Side-chain swaps in a minibinder against a Massilia DUF6968 protein

A phenylalanine projected from a strand of the target, a DUF6968 domain-containing protein from an unclassified Massilia, into the second helix of a 69-residue minibinder. Beside it, a proline, an isoleucine and two helical leucines formed a nonpolar surface with charged residues at its rim.

Target sequence: MRTDTPRFIASQSILWLHADGTETMIEARIGEPYQVDARTWACPAALEGVDGRYPDIFGDGSMQALSLAMGLIATRLGHMLENDAQLVYPEDRSPWNGATFGVANPAPKRIHQRDD

Starting binder sequence: SEEEEREELKYDLFVFELIIDILLENDVDKKLIIAQMKKDVKEGAKKSKEHAKAFKKVYDKYLKLILSN

A model of the two together, with the target as the first chain:
Amino acid sequence: MRTDTPRFIASQSILWLHADGTETMIEARIGEPYQVDARTWACPAALEGVDGRYPDIFGDGSMQALSLAMGLIATRLGHMLENDAQLVYPEDRSPWNGATFGVANPAPKRIHQRDD
Amino acid sequence: SEEEEREELKYDLFVFELIIDILLENDVDKKLIIAQMKKDVKEGAKKSKEHAKAFKKVYDKYLKLILSN
């Protein structure tokens, strides 16, 4: 099931630079979680320019549905980076990295972050 | 084209399975995972007979996995 009228509440534009010099604008989007029934919430998600609109992601509550939807987007962008996709911020073409989505990640491992 | 339709189906199946895998990796409640799969099969089946058949096979595979654990 996928709500026909999602209220998107968060987004991130990412520019995908292809090897042939073409560019694809990616829009990562999260919609407002909504209640499906007494114990099920759903969160709309999209990665336009790559996967498009996803099925709404179910969770036990709005927090879980949101977290899982963020995780889906982060996972797919992570796959792209692992496959050598060049992802940059559209404004200045500086490298984009998944750390900017840290809300959906577990607590970082401190032993690898010495320059805090 | 027929090739474009086959590529679309492969991609849709990839997303369908990825979502299930994410739910499993996060120890989401089994009943909720099954509910997710049922709604996604129903939605995927609207696209074509080929989608319906392929999504059903994936659903049956994961349902068996979920119920055996």

That phenylalanine, target F58, met binder residues L32, A35, Q36 and K39, while the binder's first helix ran from target D51 past L72 to L68. Every structure and outcome here came from computational prediction, and none was measured in an experiment. Each variant was made from and compared with the parent, meaning the best design up to that point. All swaps were in the binder.

The first variant was I19->H/K39->A. In the parent, I19 on the first helix nestled among target P55, I57 and L72, and K39 lay against target F58 while hydrogen bonding to the backbone of D56. Computed binding went down. The binder shifted, with H19 retaining only target I57 and A39 only F58. A polar ring probably suited the nonpolar patch poorly, although the two swaps were not separated.

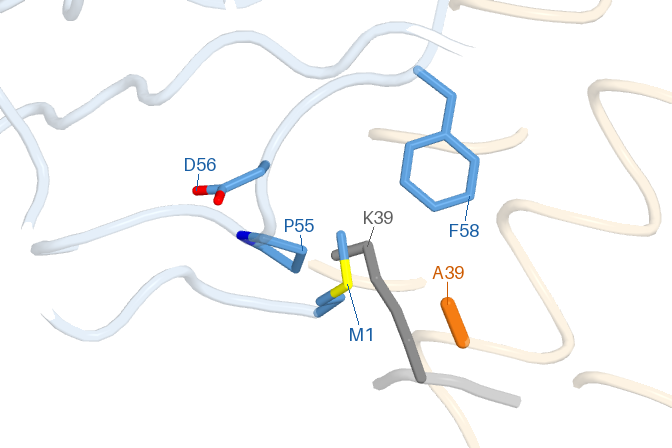
K39->A near target M1, P55, D56 and F58, with the old side chain gray, the new one orange and target residues blue. Each close-up shows one of several predicted models, with close polar atoms joined by dashes; the text counts only contacts that most of the models share.

L18->Y/Q36->M altered both helices. L18 had rested on target L72, R76 and H79, and Q36 had hydrogen bonded to the target backbone at D56 and F58. This variant ranked far lower, and no reliable placement of the binder emerged. Methionine cannot reproduce an amide's hydrogen bonds, and tyrosine may have crowded the target helix, so either could have been responsible.

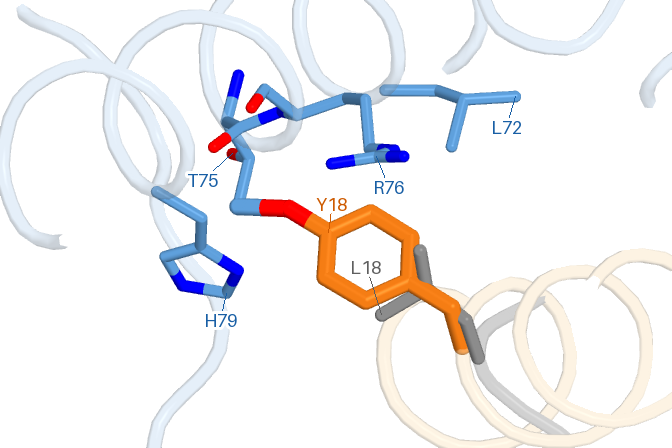
L18->Y beside target L72, T75, R76 and H79.

N26->Q lengthened an amide that touched target L68 from the end of the first helix. The swap was predicted to be neutral and was not kept. Q26 still met L68, and binder Y11 picked up a hydrogen bond to target R76. The extra methylene apparently offered little at this edge.

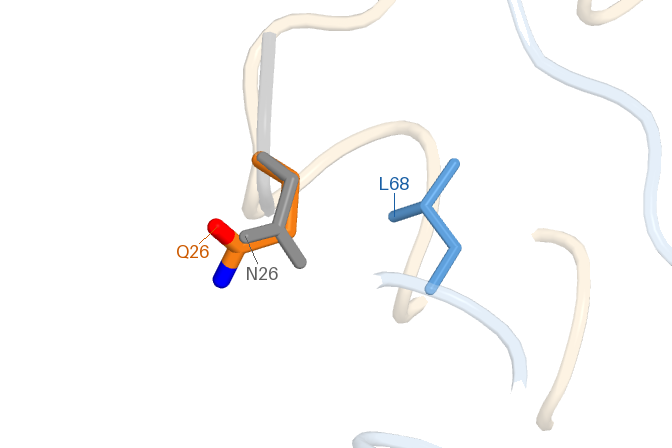
N26->Q beside target L68.

In F14->Q/I19->Y/L23->M, the replaced residues had covered target R76, the P55, I57 and L72 patch, and L68, respectively. Together the swaps were predicted to destabilize the complex. The binder moved, Q14 made no lasting contact, and Y19 kept target P55 and L72 while M23 took over I57 and also reached L72. The larger ring at position 19 may have displaced the helix, but losing the packing of F14 could also have mattered.

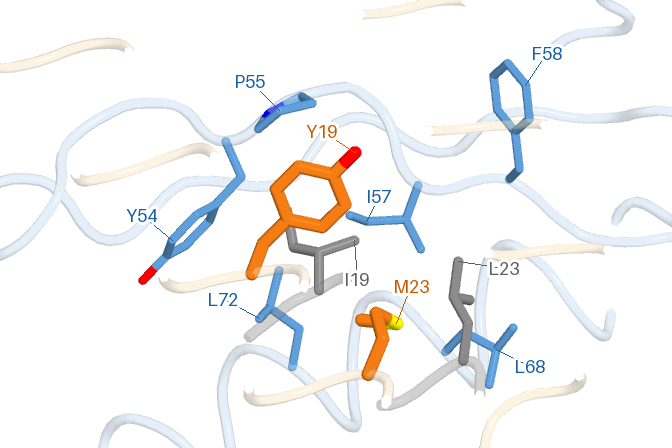
I19->Y/L23->M among target Y54, P55, I57, F58, L68 and L72.

I19->L came alone, putting an isomer in place of the residue between target P55, I57 and L72. It ranked lower. L19 held P55 and I57 but missed L72, and binder K39 lost its hydrogen bond to the target backbone. Because leucine matches isoleucine in size and is similarly hydrophobic, the likely issue was shape: branching next to the backbone seemed to help I19 span the whole patch.

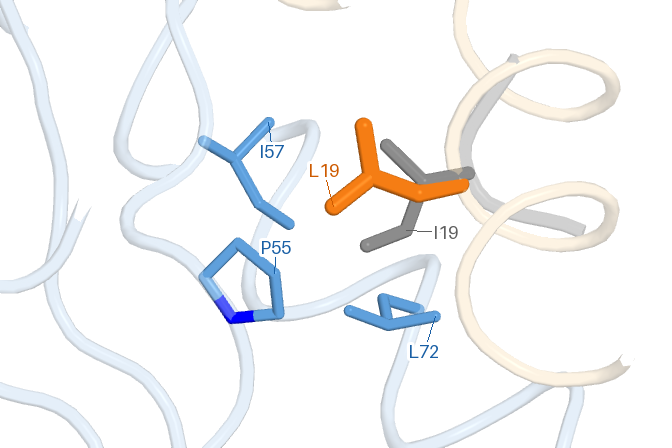
I19->L with target P55, I57 and L72.

D29->A/D40->N removed two negative charges. D29, in the loop between the helices, had no persistent partner, while D40 touched target P55. Computed binding fell sharply. Neither new residue engaged the target, and in the altered pose binder Y11 lost its side-chain contacts with target D51 and binder V28 left target L68. The local contacts did not explain so large a drop.

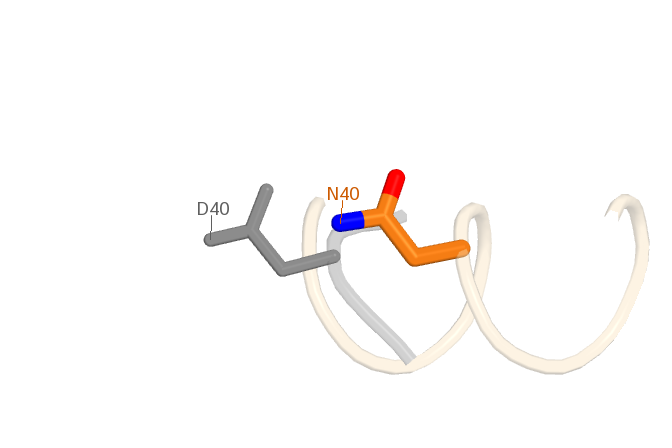
D40->N, with the old binder laid onto the new pose and no target residue close enough to draw.

Next came Y11->F/V28->I/L32->F. Y11 had hydrogen bonded to target D51 and the backbone of V50 and D51, V28 had touched target L68, and L32 had covered target T40, F58, G59 and D60. The combination was predicted to be deleterious. As the binder repositioned, F11 lay against target D51 and Y54 without hydrogen bonds, I28 lost contact, and F32 sat at target D60 and Q64. The missing hydroxyl and the departure from F58 were both plausible costs.

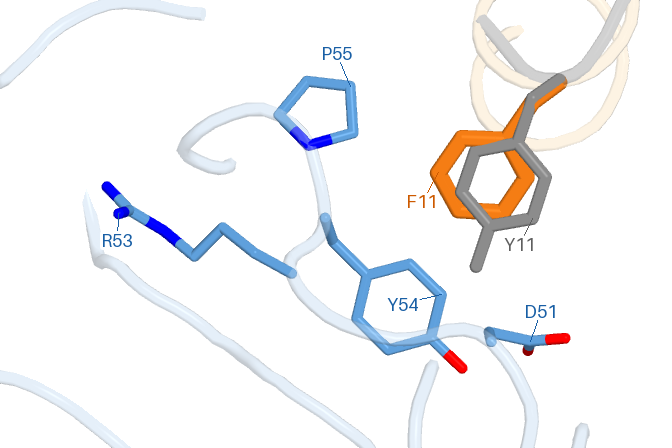
Y11->F near target D51, R53, Y54 and P55, with the old binder laid onto the new pose.

I22->S/K39->V shortened two side chains, the first touching target L72 and the second target F58 and the D56 backbone. The ranking hardly moved, so the parent stayed. S22 only grazed L72, whereas V39 contacted target M1 and F58, and binder D40 gained a hydrogen bond to the M1 backbone. Gains and losses may have cancelled, or neither original side chain contributed much.

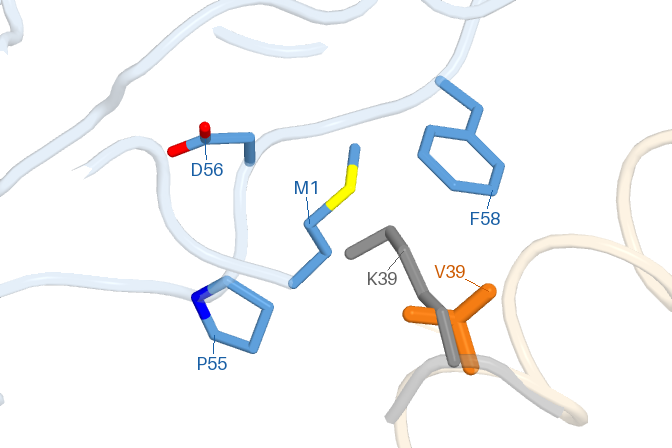
K39->V near target M1, P55, D56 and F58.

With I19->W/L23->F, aromatic rings replaced the isoleucine on target P55, I57 and L72 and the leucine on target L68. Computed binding declined. W19 gave up I57 to F23, and the pose changed, separating binder F14 from target R76 and binder L18 from target L72. Added bulk here seemed to dislodge existing contacts along the helix.

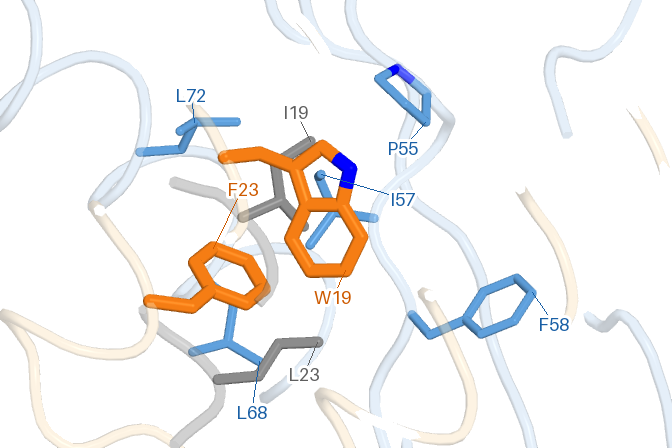
I19->W/L23->F among target P55, I57, F58, L68 and L72.

V28->Y/L32->K changed the loop residue on target L68 and the leucine lying over target T40 and F58 through D60. The pair was predicted to be strongly deleterious, and the modelled arrangement was too uncertain to read contacts from. A charge in place of snug nonpolar packing was one possible cause, and an oversized ring in the loop another.

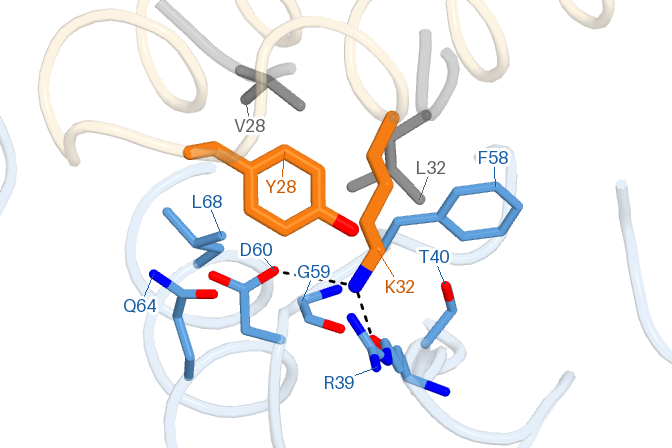
V28->Y/L32->K near target T40, F58, G59, D60, Q64 and L68.

K39->S, on its own, trimmed the lysine that reached target F58 and the D56 backbone. Computed binding went up, and this variant became the parent. S39 kept F58 and hydrogen bonded to the backbone of target M1, while binder F14 gained contact with target H112. A small hydroxyl-bearing residue probably made room for the target's amino terminus and gave it a polar partner. The lysine's bond to D56 was evidently dispensable.

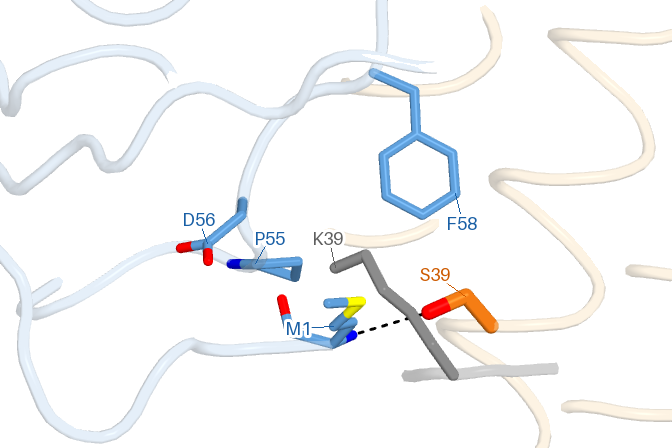
K39->S near target M1, P55, D56 and F58.

On that new parent, L18->A cut back the leucine lying on target L72, R76 and H79. The swap was predicted to destabilize the complex. A18 no longer reached the target, and binder F14 lost target H112. A methyl group was presumably too short to fill the space between the two helices.

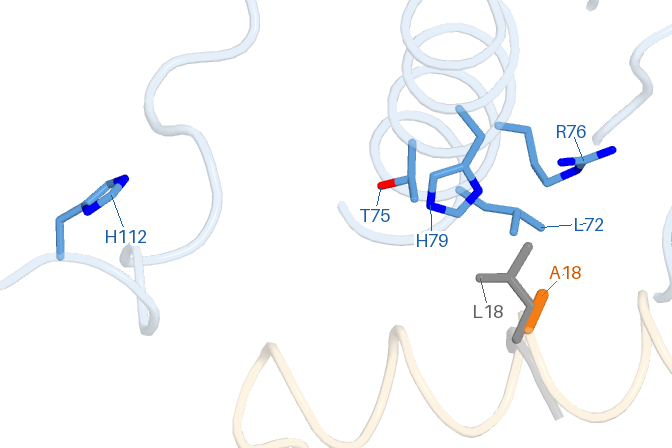
L18->A with target L72, T75, R76, H79 and H112.

E25->Y/Q36->V replaced two polar residues. E25, on the first helix, had touched target K109 and formed a salt bridge with R110, and Q36 had bonded to the target backbone at D56 and F58. The variant ranked far below the parent, with no dependable pose. Both swaps removed specific polar pairings, so neither could be blamed alone, though a steep fall had again accompanied the loss of Q36.

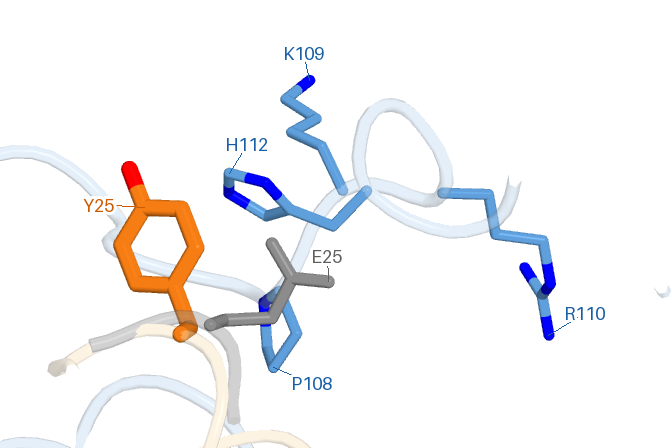
E25->Y beside target P108, K109, R110 and H112.

A35->K/D40->M/E43->M reworked the second helix. A35 had touched target F58 and D40 target P55, while E43 had bonded to the target M1 backbone and paired with R2. The set was predicted to be beneficial, and all three swaps were carried forward. K35 kept F58, formed a salt bridge with target D37 and hydrogen bonded to T40. M40 stayed on P55, and M43 lay across M1, R2 and P55, although binder L23 left target L68. Lysine's long stem could cover the ring while its tip reached polar partners, and methionines likely suited the proline better than carboxylates did. The share due to each swap remained unknown.

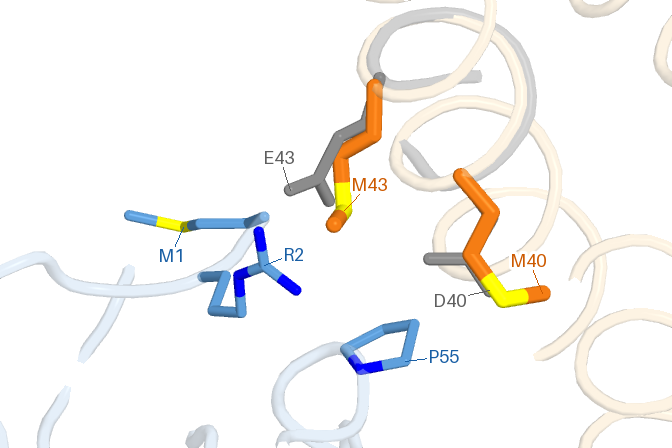
D40->M/E43->M around target M1, R2 and P55.

I22->F/K61->E combined a swap at the residue touching target L72 with one on the third helix, which had no regular target contact at that position. Computed binding was essentially unchanged, and neither was retained. F22 spread across target L68, G71, L72 and T75, while E61 stayed uninvolved. Binder L23 regained target L68, but binder N26 lost it and binder L32 lost target D60, so the broader coverage may have been a trade.

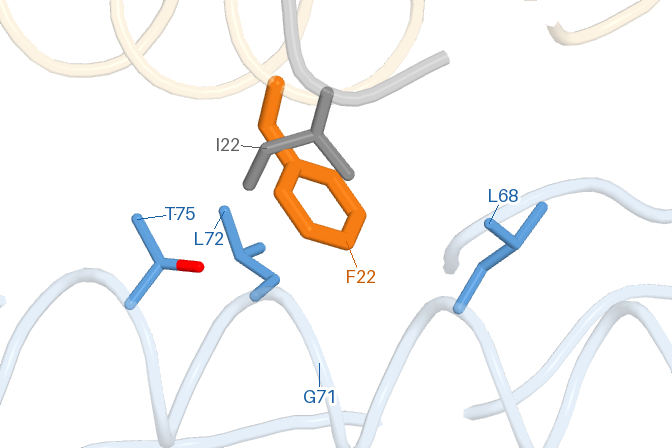
I22->F against target L68, G71, L72 and T75.

Y11->D/L32->E/Q36->R introduced charges where the parent bonded to target V50 and D51, covered F58 through D60, and held the backbone of D56 and F58. This was predicted to destabilize the complex severely, and the binder could not be placed with confidence. The new carboxylates may have been repelled by target D51 and D60, and arginine may have fitted poorly where glutamine had been.

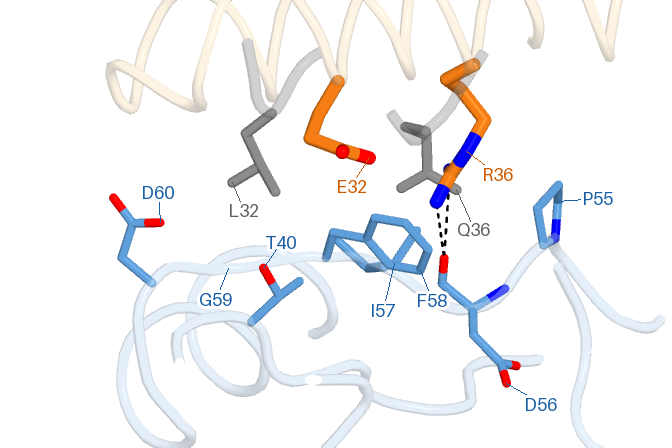
L32->E/Q36->R near target T40 and the stretch from P55 to D60.

Y11->H/I22->Y exchanged the tyrosine bonded to target V50 and D51 and the isoleucine on target L72. The variant ranked higher and took over as parent. H11 lay against D51 and hydrogen bonded to its backbone. Y22 covered target L68, G71, L72 and T75, with hydrogen bonds to the backbone of L68 and L72, and binder V15 gained target D51. Glycine leaves a hollow on a helix that can seat a flat ring, and the compact histidine may have fitted better beside D51.

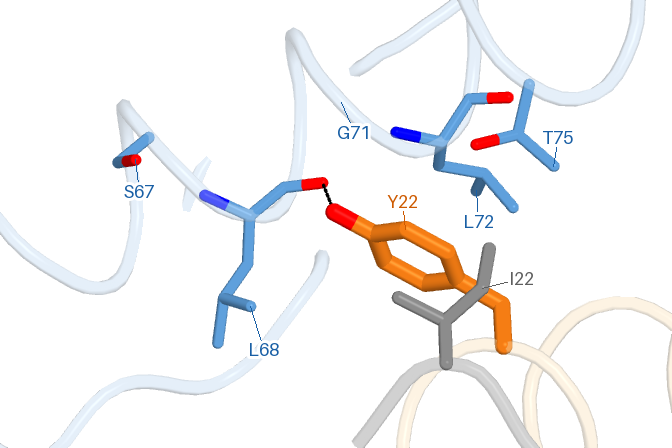
I22->Y against target S67, L68, G71, L72 and T75.

Y22->F then removed just the hydroxyl from the ring that bonded to the backbone of target L68 and L72. The prediction was neutral, so Y22 remained. F22 covered the same residues without hydrogen bonds, implying that those bonds added little. Since phenylalanine had brought no gain in I22->F/K61->E, H11 may have driven the preceding improvement, alone or with the ring, but it was never tested separately.

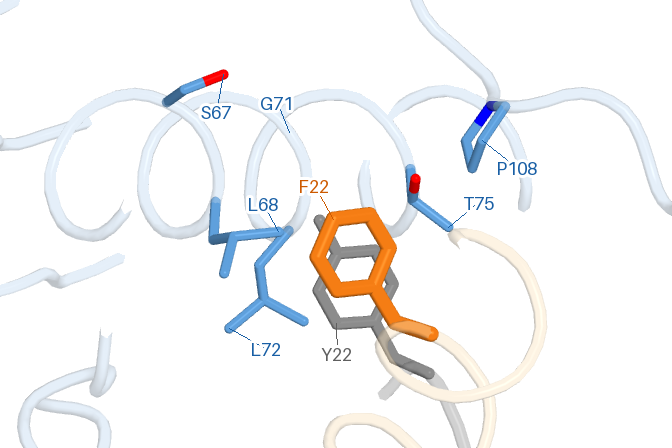
Y22->F with target S67, L68, G71, L72, T75 and P108.

The best design overall carried Y11->H/I22->Y/A35->K/K39->S/D40->M/E43->M. It ranked far higher than the starting binder, and its interface was predicted with confidence.

Final binder sequence: SEEEEREELKHDLFVFELIIDYLLENDVDKKLIIKQMKSMVKMGAKKSKEHAKAFKKVYDKYLKLILSN

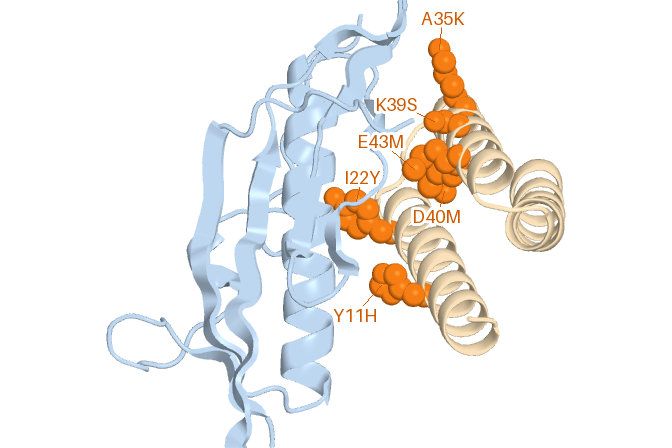
The whole final complex, with the target pale blue, the binder pale orange and side chains that differ from the start as orange spheres.

On the binder's first helix, the predictions favored well-fitted aliphatic residues: leucine at 18 against target L72 and R76, and isoleucine at 19 across target P55, I57 and L72. Single swaps supported both. Histidine at 11, beside target D51, was favored together with an aromatic ring at 22 over target G71, where tyrosine and phenylalanine served about equally.

On the second helix, they favored surrounding target F58 with leucine at 32, a backbone-bonding glutamine at 36 and a small polar serine at 39, though only the serine was tested alone. Lysine at 35, reaching target D37 and T40, and methionines at 40 and 43, around target P55, were favored as a group.

The clearest things to avoid were shrinking position 18 to alanine and changing the shape of position 19. Variants that put a charge at 32, replaced Q36 or carried D29->A/D40->N showed the largest losses in predicted binding, although each involved several swaps at once.